# Tuning a minibinder against a phasin domain-containing protein

The target is a phasin domain-containing protein from a Gemmatimonadota bacterium.

Target sequence: MMGQGGMGQTMDDAMMHHMGPAMRKVMLYTPQHLLARKDALGLTADQVTGLTRLRDAAKAAEESAENEAQAHMNEGEQAASAPKPDTSALKVHFQAAHNAMWKAHWAMIASAAQARAVLSDAQQVKMQTWADSMQTWMQQHRQMMKPGESH

Starting binder sequence: SEEELEEEIQEELQKLLEEADKDAEEEKGDEEDDENFDEMRRFLRIFKPFITSLEDLEFKLYLINSDYPDSKKTQKFVKKLKKIVEKVKKKQ

Computed backbone of the complex, before any changes:
């Protein structure tokens, strides 16, 4: 199993932590998420067609990038198993695996940005209202779990 | 600690994904349900590193639940993910 934390990339871990709230906002506008809300958003047929194309393109790009990352992880593991490990080969393959995983993340980010642009201003307001409601629900859920909290 | 919580989240998500991969190979449903389940698993695997807090986990639970309402395999997965959320809450 490819371990994302096992790549030894401390900067990647820090970036993931710092990007958590930003990534949540991006995930609200992925093509799949918007298509799941077709009726609530009142998506037109043209919007559905456009979002479906974006979803399918992102799916293909994400699958390709994930396969590339796995292939390089496999090559890196094979190189690491050699009696005299070639550190140049290790660096090349593990760096390529890291870059491929970023391609997968970028494919999703780019598709969400493009999908957001498909929405009308009114539809974007609906998404923002929904996101605010979800954030409130999450905060209320946590507050109910902390008995004795004043203030 | 936050580091212990992140480790627990990552460990539980890893176990859940491994179980889901086995379920996908053994439990063939209709074509649409299989495709939805495969897409959900790929999406979660790609973004597992972003799920480092209880808030991240709850957000992801919410999205998966809302994005795949008619996917029987995915809704079964959602039930298991809810249990992980509750387990993580108890360790806070």
């Amino acid at each position: 199993m490819m371990g994302q934390g096992g790549m030894g990339q401390t900067m990647d871990d820090a970036m993931m932590h710092h990007m958590g709230p930003a990534m949540r906002k991006v995930m609200l506008y992925t093509p799949q998420h918007l298509l799941a809300r077709k009726d609530a958003l009142g998506l037109t047929a043209d919007q559905v067609t456009g979002l479906t194309r974006l979803r399918d393109a992102a799916k293909a790009a994400e699958e390709s990038a994930e396969n590339e990352a796995q292939a390089h992880m496999n090559e890196g593991e094979q190189a690491a198993s050699a009696p005299k490990p070639d550190t140049s080969a290790l660096k090349v393959h593990f760096q390529a695996a890291h870059n491929a995983m970023w391609k997968a993340h970028w494919a999703m980010i780019a598709s969400a940005a493009q999908a957001r642009a498909v929405l009308s201003d009114a539809q974007q307001v609906k998404m923002q209202t929904w996101a605010d409601s979800m954030q409130t629900w999450m905060q209320q859920h946590r507050q109910m779990m902390k008995p004795g909290e004043s203030h | 600690s936050e580091e212990e919580l992140e480790e627990e989240i990552q460990e539980e998500l890893q176990k859940l994904l491994e179980e889901a991969d086995k379920d996908a190979e053994e439990e063939k449903g209709d074509e649409e349900d299989d495709e939805n389940f495969d897409e959900m698993r790929r999406f979660l695997r790609i973004f597992k590193p972003f799920i480092t807090s209880l808030e991240d986990l709850e957000f992801k639970l919410y999205l998966i639940n809302s994005d795949y309402p008619d996917s029987k395999k995915t809704q079964k997965f959602v039930k298991k993910l809810k249990k992980i959320v509750e387990k993580v809450k108890k360790k806070q």

All structures and effects on binding described here are computed predictions, not measurements.

## Binder helix 2: charge and packing

Round 1 applies R42E to the starting design, the first parent. R42, on binder helix 2, lies against target K59 and forms salt bridges with target E62 and E63. The result is a predicted loss, and the binder can no longer be placed reliably. Reversing the charge probably turns attraction to this acidic patch into repulsion.

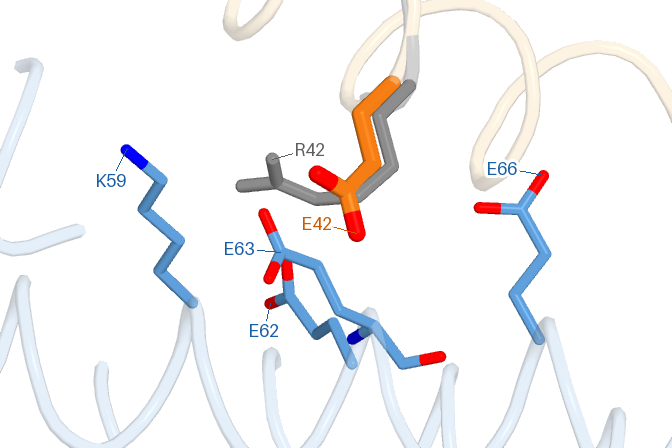
R42E is overlaid on the parent's pose, with the old side chain in gray, the new one in orange, and target K59, E62, E63 and E66 in blue. The close-ups each come from a single predicted structure, whose polar contacts are dashed; only those that persist from model to model count as bonds in the text.

Round 2 tries E6L/F50R. Binder E6, on helix 1, hydrogen-bonds to target H17, while F50, on helix 2, rests against target M16, M23 and H105. The pair gives a predicted loss and an uncertain binding mode. Burying arginine among methionines may be costly, but leucine also cannot make the hydrogen bond, so either mutation could be responsible.

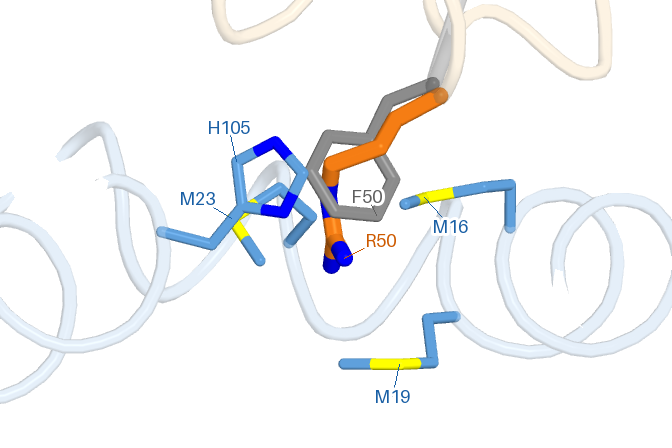
F50R is overlaid on the parent's pose beside target M16, M19, M23 and H105.

## The target's methionine-rich surface and its edges

Round 3 makes Y62F/L63I on binder helix 3. Y62 contacts target W130 and M134, and L63 contacts target M27 and H33. A large predicted gain makes this variant the parent. F62 keeps target M134, while I63 retains its predecessor's partners and reaches target W130. Binder F47 also picks up target V26. The branched isoleucine and the ring without its hydroxyl may fit this largely nonpolar surface better, though this round cannot separate their effects.

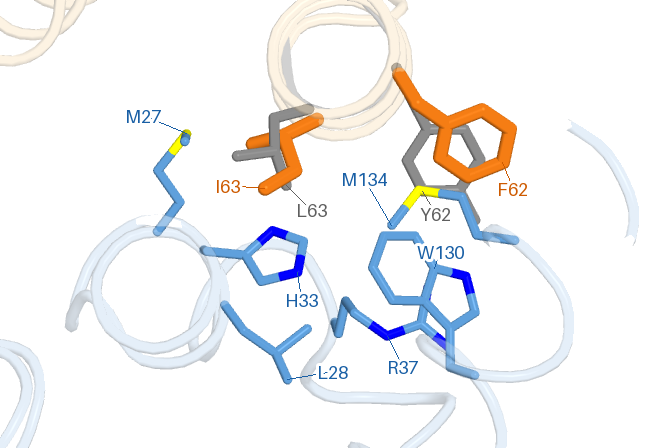
Y62F/L63I is shown with target M27, L28, H33, R37, W130 and M134.

Round 4 introduces K82L on binder helix 4, where the lysine has no lasting contact with the target. The mutation brings a predicted gain and is carried forward. L82 settles against target M138, H141 and M145, and binder E58, F59 and L61 add contacts with target M134, A131 and M138, respectively. Leucine seems to extend the hydrophobic interface enough to outweigh contacts lost on helix 2.

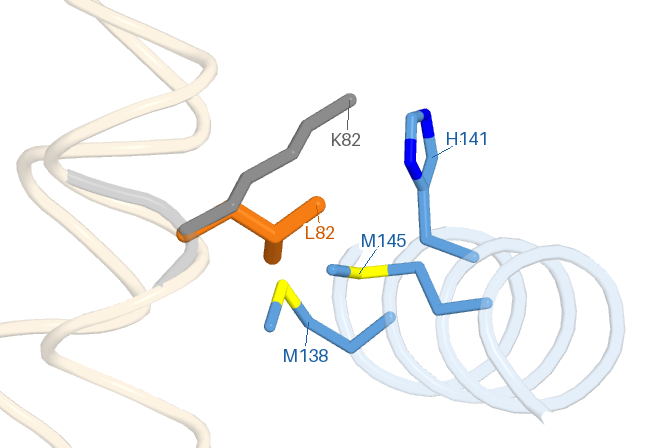
K82L is shown near target M138, H141 and M145, with the earlier binder overlaid on the new pose.

Round 5 combines I46N on helix 2 with E58Y on helix 3. In the parent, I46 touches target E62, E66 and M108, and E58 lies along target M134 and M138. The predicted loss is large, and no dependable arrangement of the complex emerges. Asparagine may be too polar to replace isoleucine against target M108, or tyrosine may crowd its site.

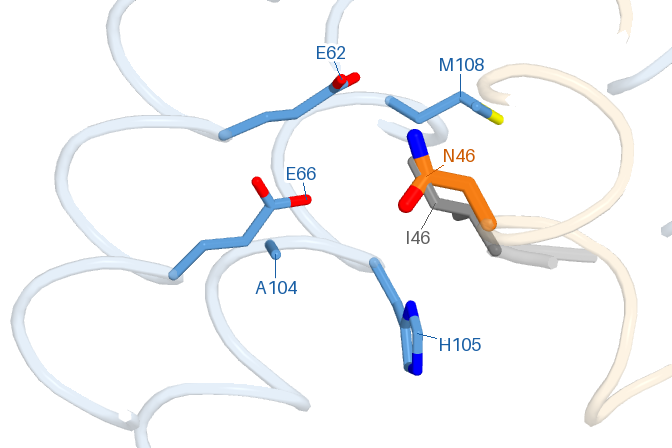
I46N is shown with target E62, E66, A104, H105 and M108.

Round 6 tests K89I on helix 4, where K89 sits against target R142, bringing like charges together. A predicted loss follows. I89 contacts target R142, M145 and K146, with a backbone hydrogen bond to K146, but the binder shifts and its E55 loses a salt bridge to target R24. The extra packing at this edge apparently comes at the expense of the fit elsewhere.

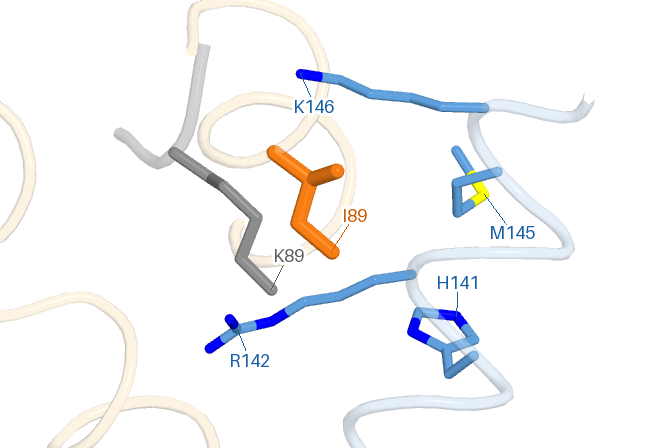
K89I is shown with target H141, R142, M145 and K146.

## Binder helix 3, from target R24 to W137

Round 7 makes D56E, lengthening a helix 3 side chain that forms a salt bridge with target R24. This produces a large predicted loss. E56 keeps the bridge and touches target G20, but binder E58 leaves target M134 and binder S66 loses its hydrogen bond to target R37. With the charge unchanged, the likely problem is length: accommodating glutamate may disturb how the helix sits.

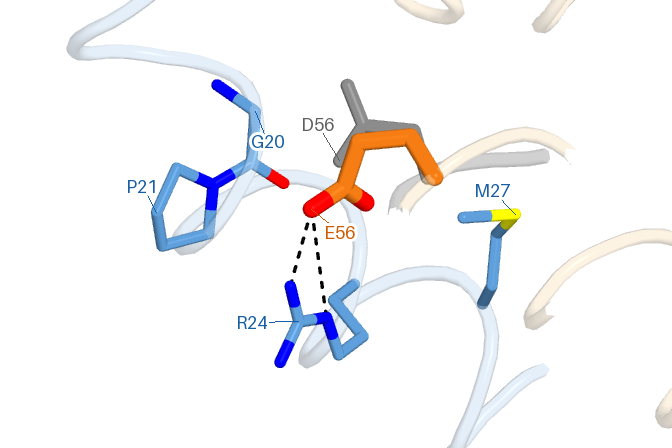
D56E is shown with target G20, P21, R24 and M27.

In round 8, F62I replaces a binder ring that lies among target W130, S133, M134 and W137. The outcome is a large predicted loss. I62 reaches target W130, M134 and M138 but misses S133 and W137, and binder N65 also parts from that tryptophan. A short, branched side chain probably cannot span this site as a flat aromatic ring does.

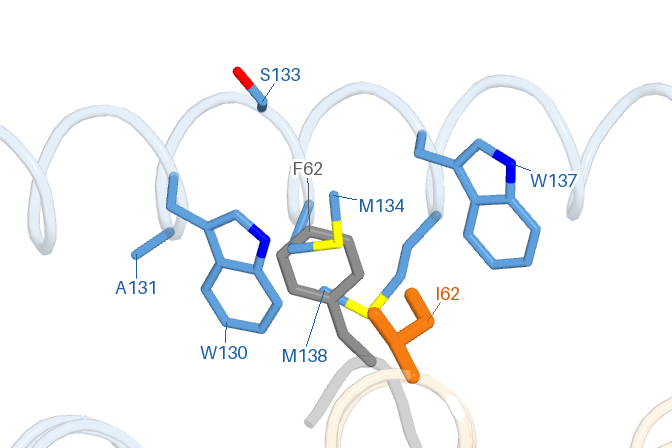
F62I is shown with target W130, A131, S133, M134, W137 and M138.

Round 9 joins two earlier mutations as R42E/F62I. In the current parent, R42 forms salt bridges with target E63 and E66, and F62 occupies the site by target W130 and W137. Together they give a large predicted loss, leaving the binder's position unresolved. Each was unfavorable alone, and the charge reversal and missing ring presumably remain liabilities in combination.

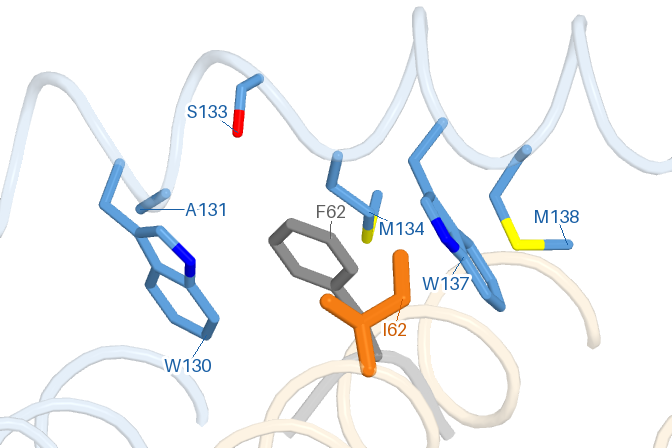
F62I from the double mutant is overlaid on the parent's pose near target W130, S133, M134 and W137.

Round 10 tries N65T on helix 3, where the asparagine leans on target W137. The variant suffers a large predicted loss. T65 only grazes the tryptophan, and binder E58 and F59 lose their respective contacts with target M134 and A131. Threonine branches close to the backbone, so its shape may prevent it from meeting the ring as asparagine does.

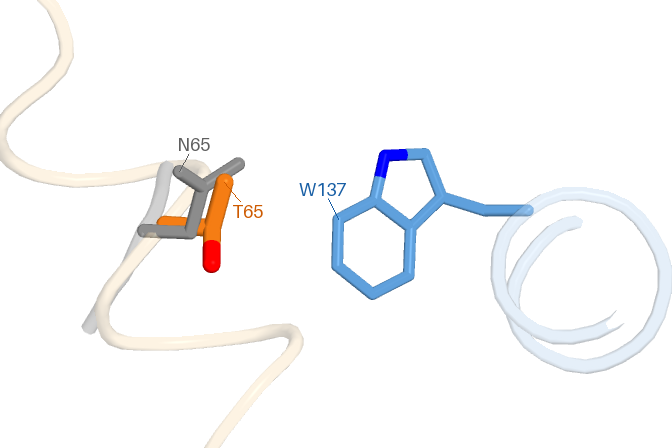
N65T is shown beside target W137.

Round 11 applies F50S/D56Y. The parent's F50 nestles against target M23, H105 and M108, and its D56 pairs with target R24. A large predicted loss results. S50 makes no persistent contact, Y56 lies against target M27, and the binder moves, also breaking the bridge from its E55 to target R24. Losing hydrophobic bulk and losing charge pairing are both plausible causes.

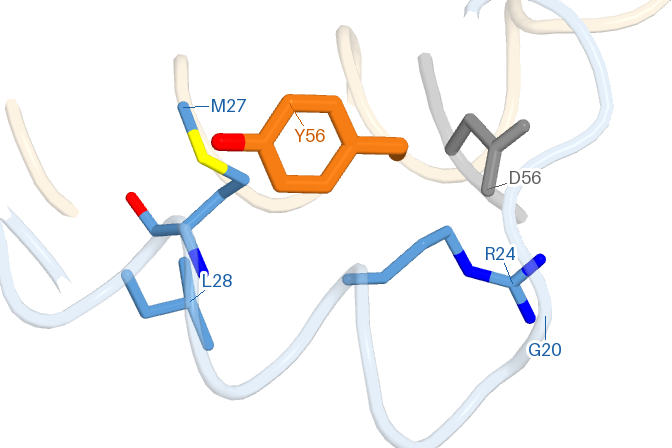
D56Y is shown with target G20, R24, M27 and L28.

Round 12 tests E39P/F62L. Binder E39, on helix 2, only brushes target Q32, whereas F62 contacts target W130, S133, M134 and W137. The predicted loss is large, with no trustworthy placement from which to read new contacts. Proline may disrupt helix 2, and leucine lacks the aromatic face, but neither effect is isolated here.

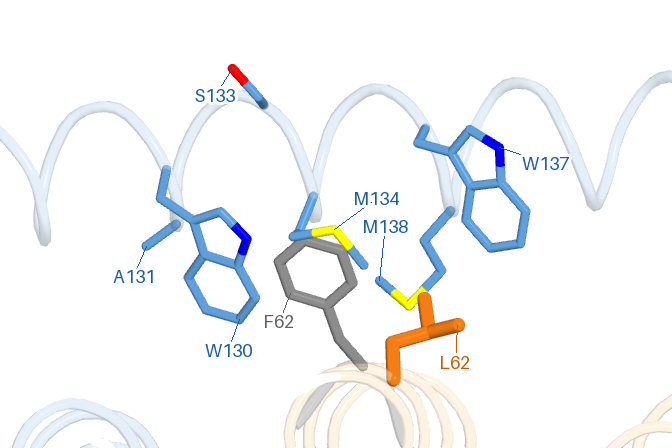
F62L is shown with target W130, A131, S133, M134, W137 and M138.

## Around target Q32, M27 and W130

Round 13 makes L5E/F43L, still on the parent from round 4. L5, on helix 1, has no stable target contact, and F43, on helix 2, touches target Q32. The pair yields a predicted gain and becomes the new parent. E5 remains out of steady contact, L43 still meets target Q32, and binder R42 regains target K59. These small differences do not clearly explain the result or show which mutation matters.

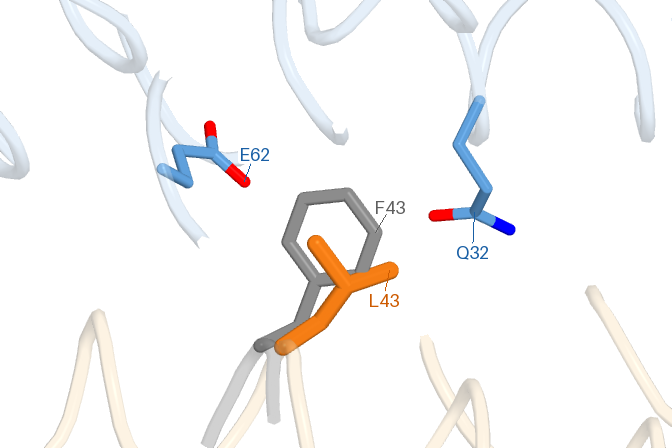
F43L is shown with target Q32 and E62.

Round 14 introduces K60F on helix 3, where the lysine runs alongside target M27. It comes out as a predicted loss. F60 touches the same methionine, and although hydrogen bonds appear elsewhere, binder L43 loses target Q32 and binder F50 loses target M16 and M108. The ring finds no new partner and may instead unsettle helix 2.

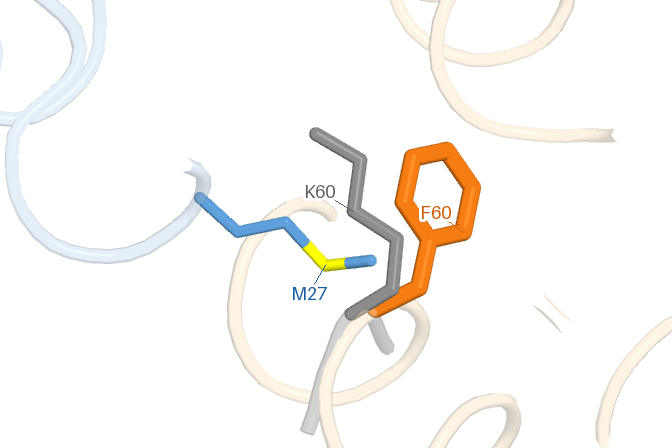
K60F is shown beside target M27.

Round 15 restores the starting tyrosine with F62Y, at the position where phenylalanine contacts target W130, S133, M134 and W137. Predicted binding is essentially unchanged, and the parent is kept. Y62 lies against target W130, M134 and W137 and hydrogen-bonds to the W130 backbone. Either ring appears to suit the site. This hints that L63I drove the predicted gain in round 3, although the binder has since changed elsewhere.

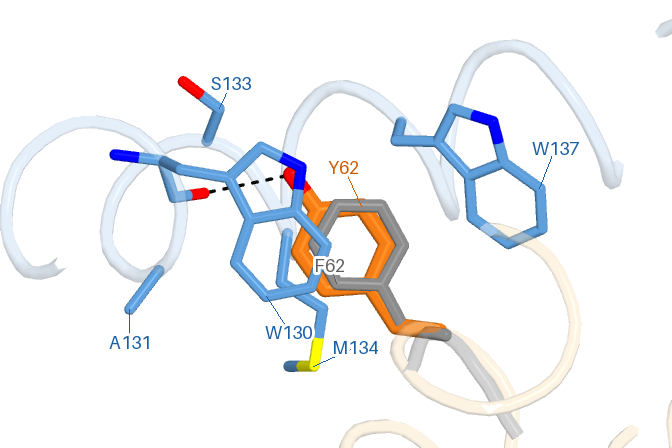
F62Y is shown with target W130, A131, S133, M134 and W137.

## The whole interface

The best design is the one from round 13. It carries L5E/F43L/Y62F/L63I/K82L, has a confidently modelled interface, and shows a large predicted gain over the start.

Final binder sequence: SEEEEEEEIQEELQKLLEEADKDAEEEKGDEEDDENFDEMRRLLRIFKPFITSLEDLEFKLFIINSDYPDSKKTQKFVKKLLKIVEKVKKKQ

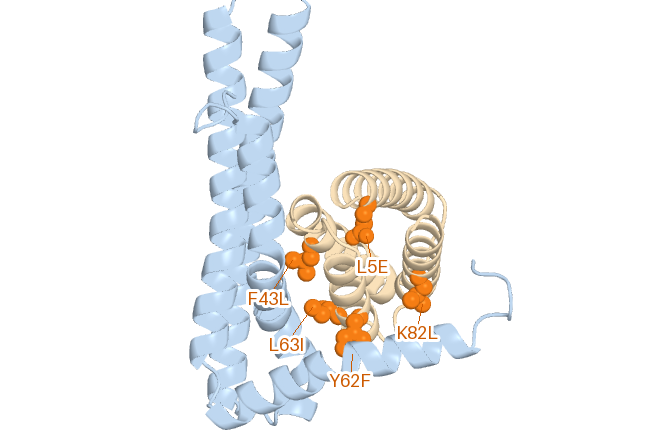
The final complex is shown with the target in pale blue, the binder in pale orange, and the side chains of L5E/F43L/Y62F/L63I/K82L as orange spheres.

The predictions favor a binder that covers the target's methionines and tryptophans with closely fitting nonpolar side chains. On binder helix 3, that means F59 against target M27 and M134, phenylalanine or tyrosine at 62 by target W130 and W137, and isoleucine at 63 reaching target M27, H33 and W130. Binder I46, F47 and F50 cover the patch around target M23 and M108, while leucine at binder position 82 extends the packing to target M138 and H141.

Around this core, the predictions favor keeping binder R42 facing the target's acidic patch, binder E55 and the short D56 paired with target R24, and binder N65 against target W137. They disfavor a negative charge at binder position 42, an aliphatic residue at 62, and even the modest swaps D56E and N65T. Polar replacements at binder positions 46 and 50 also look risky, though they appear only in double mutants. Added hydrophobicity is favored where it extends the existing fit, as with K82L, and disfavored where established core contacts give way, as with K60F and K89I.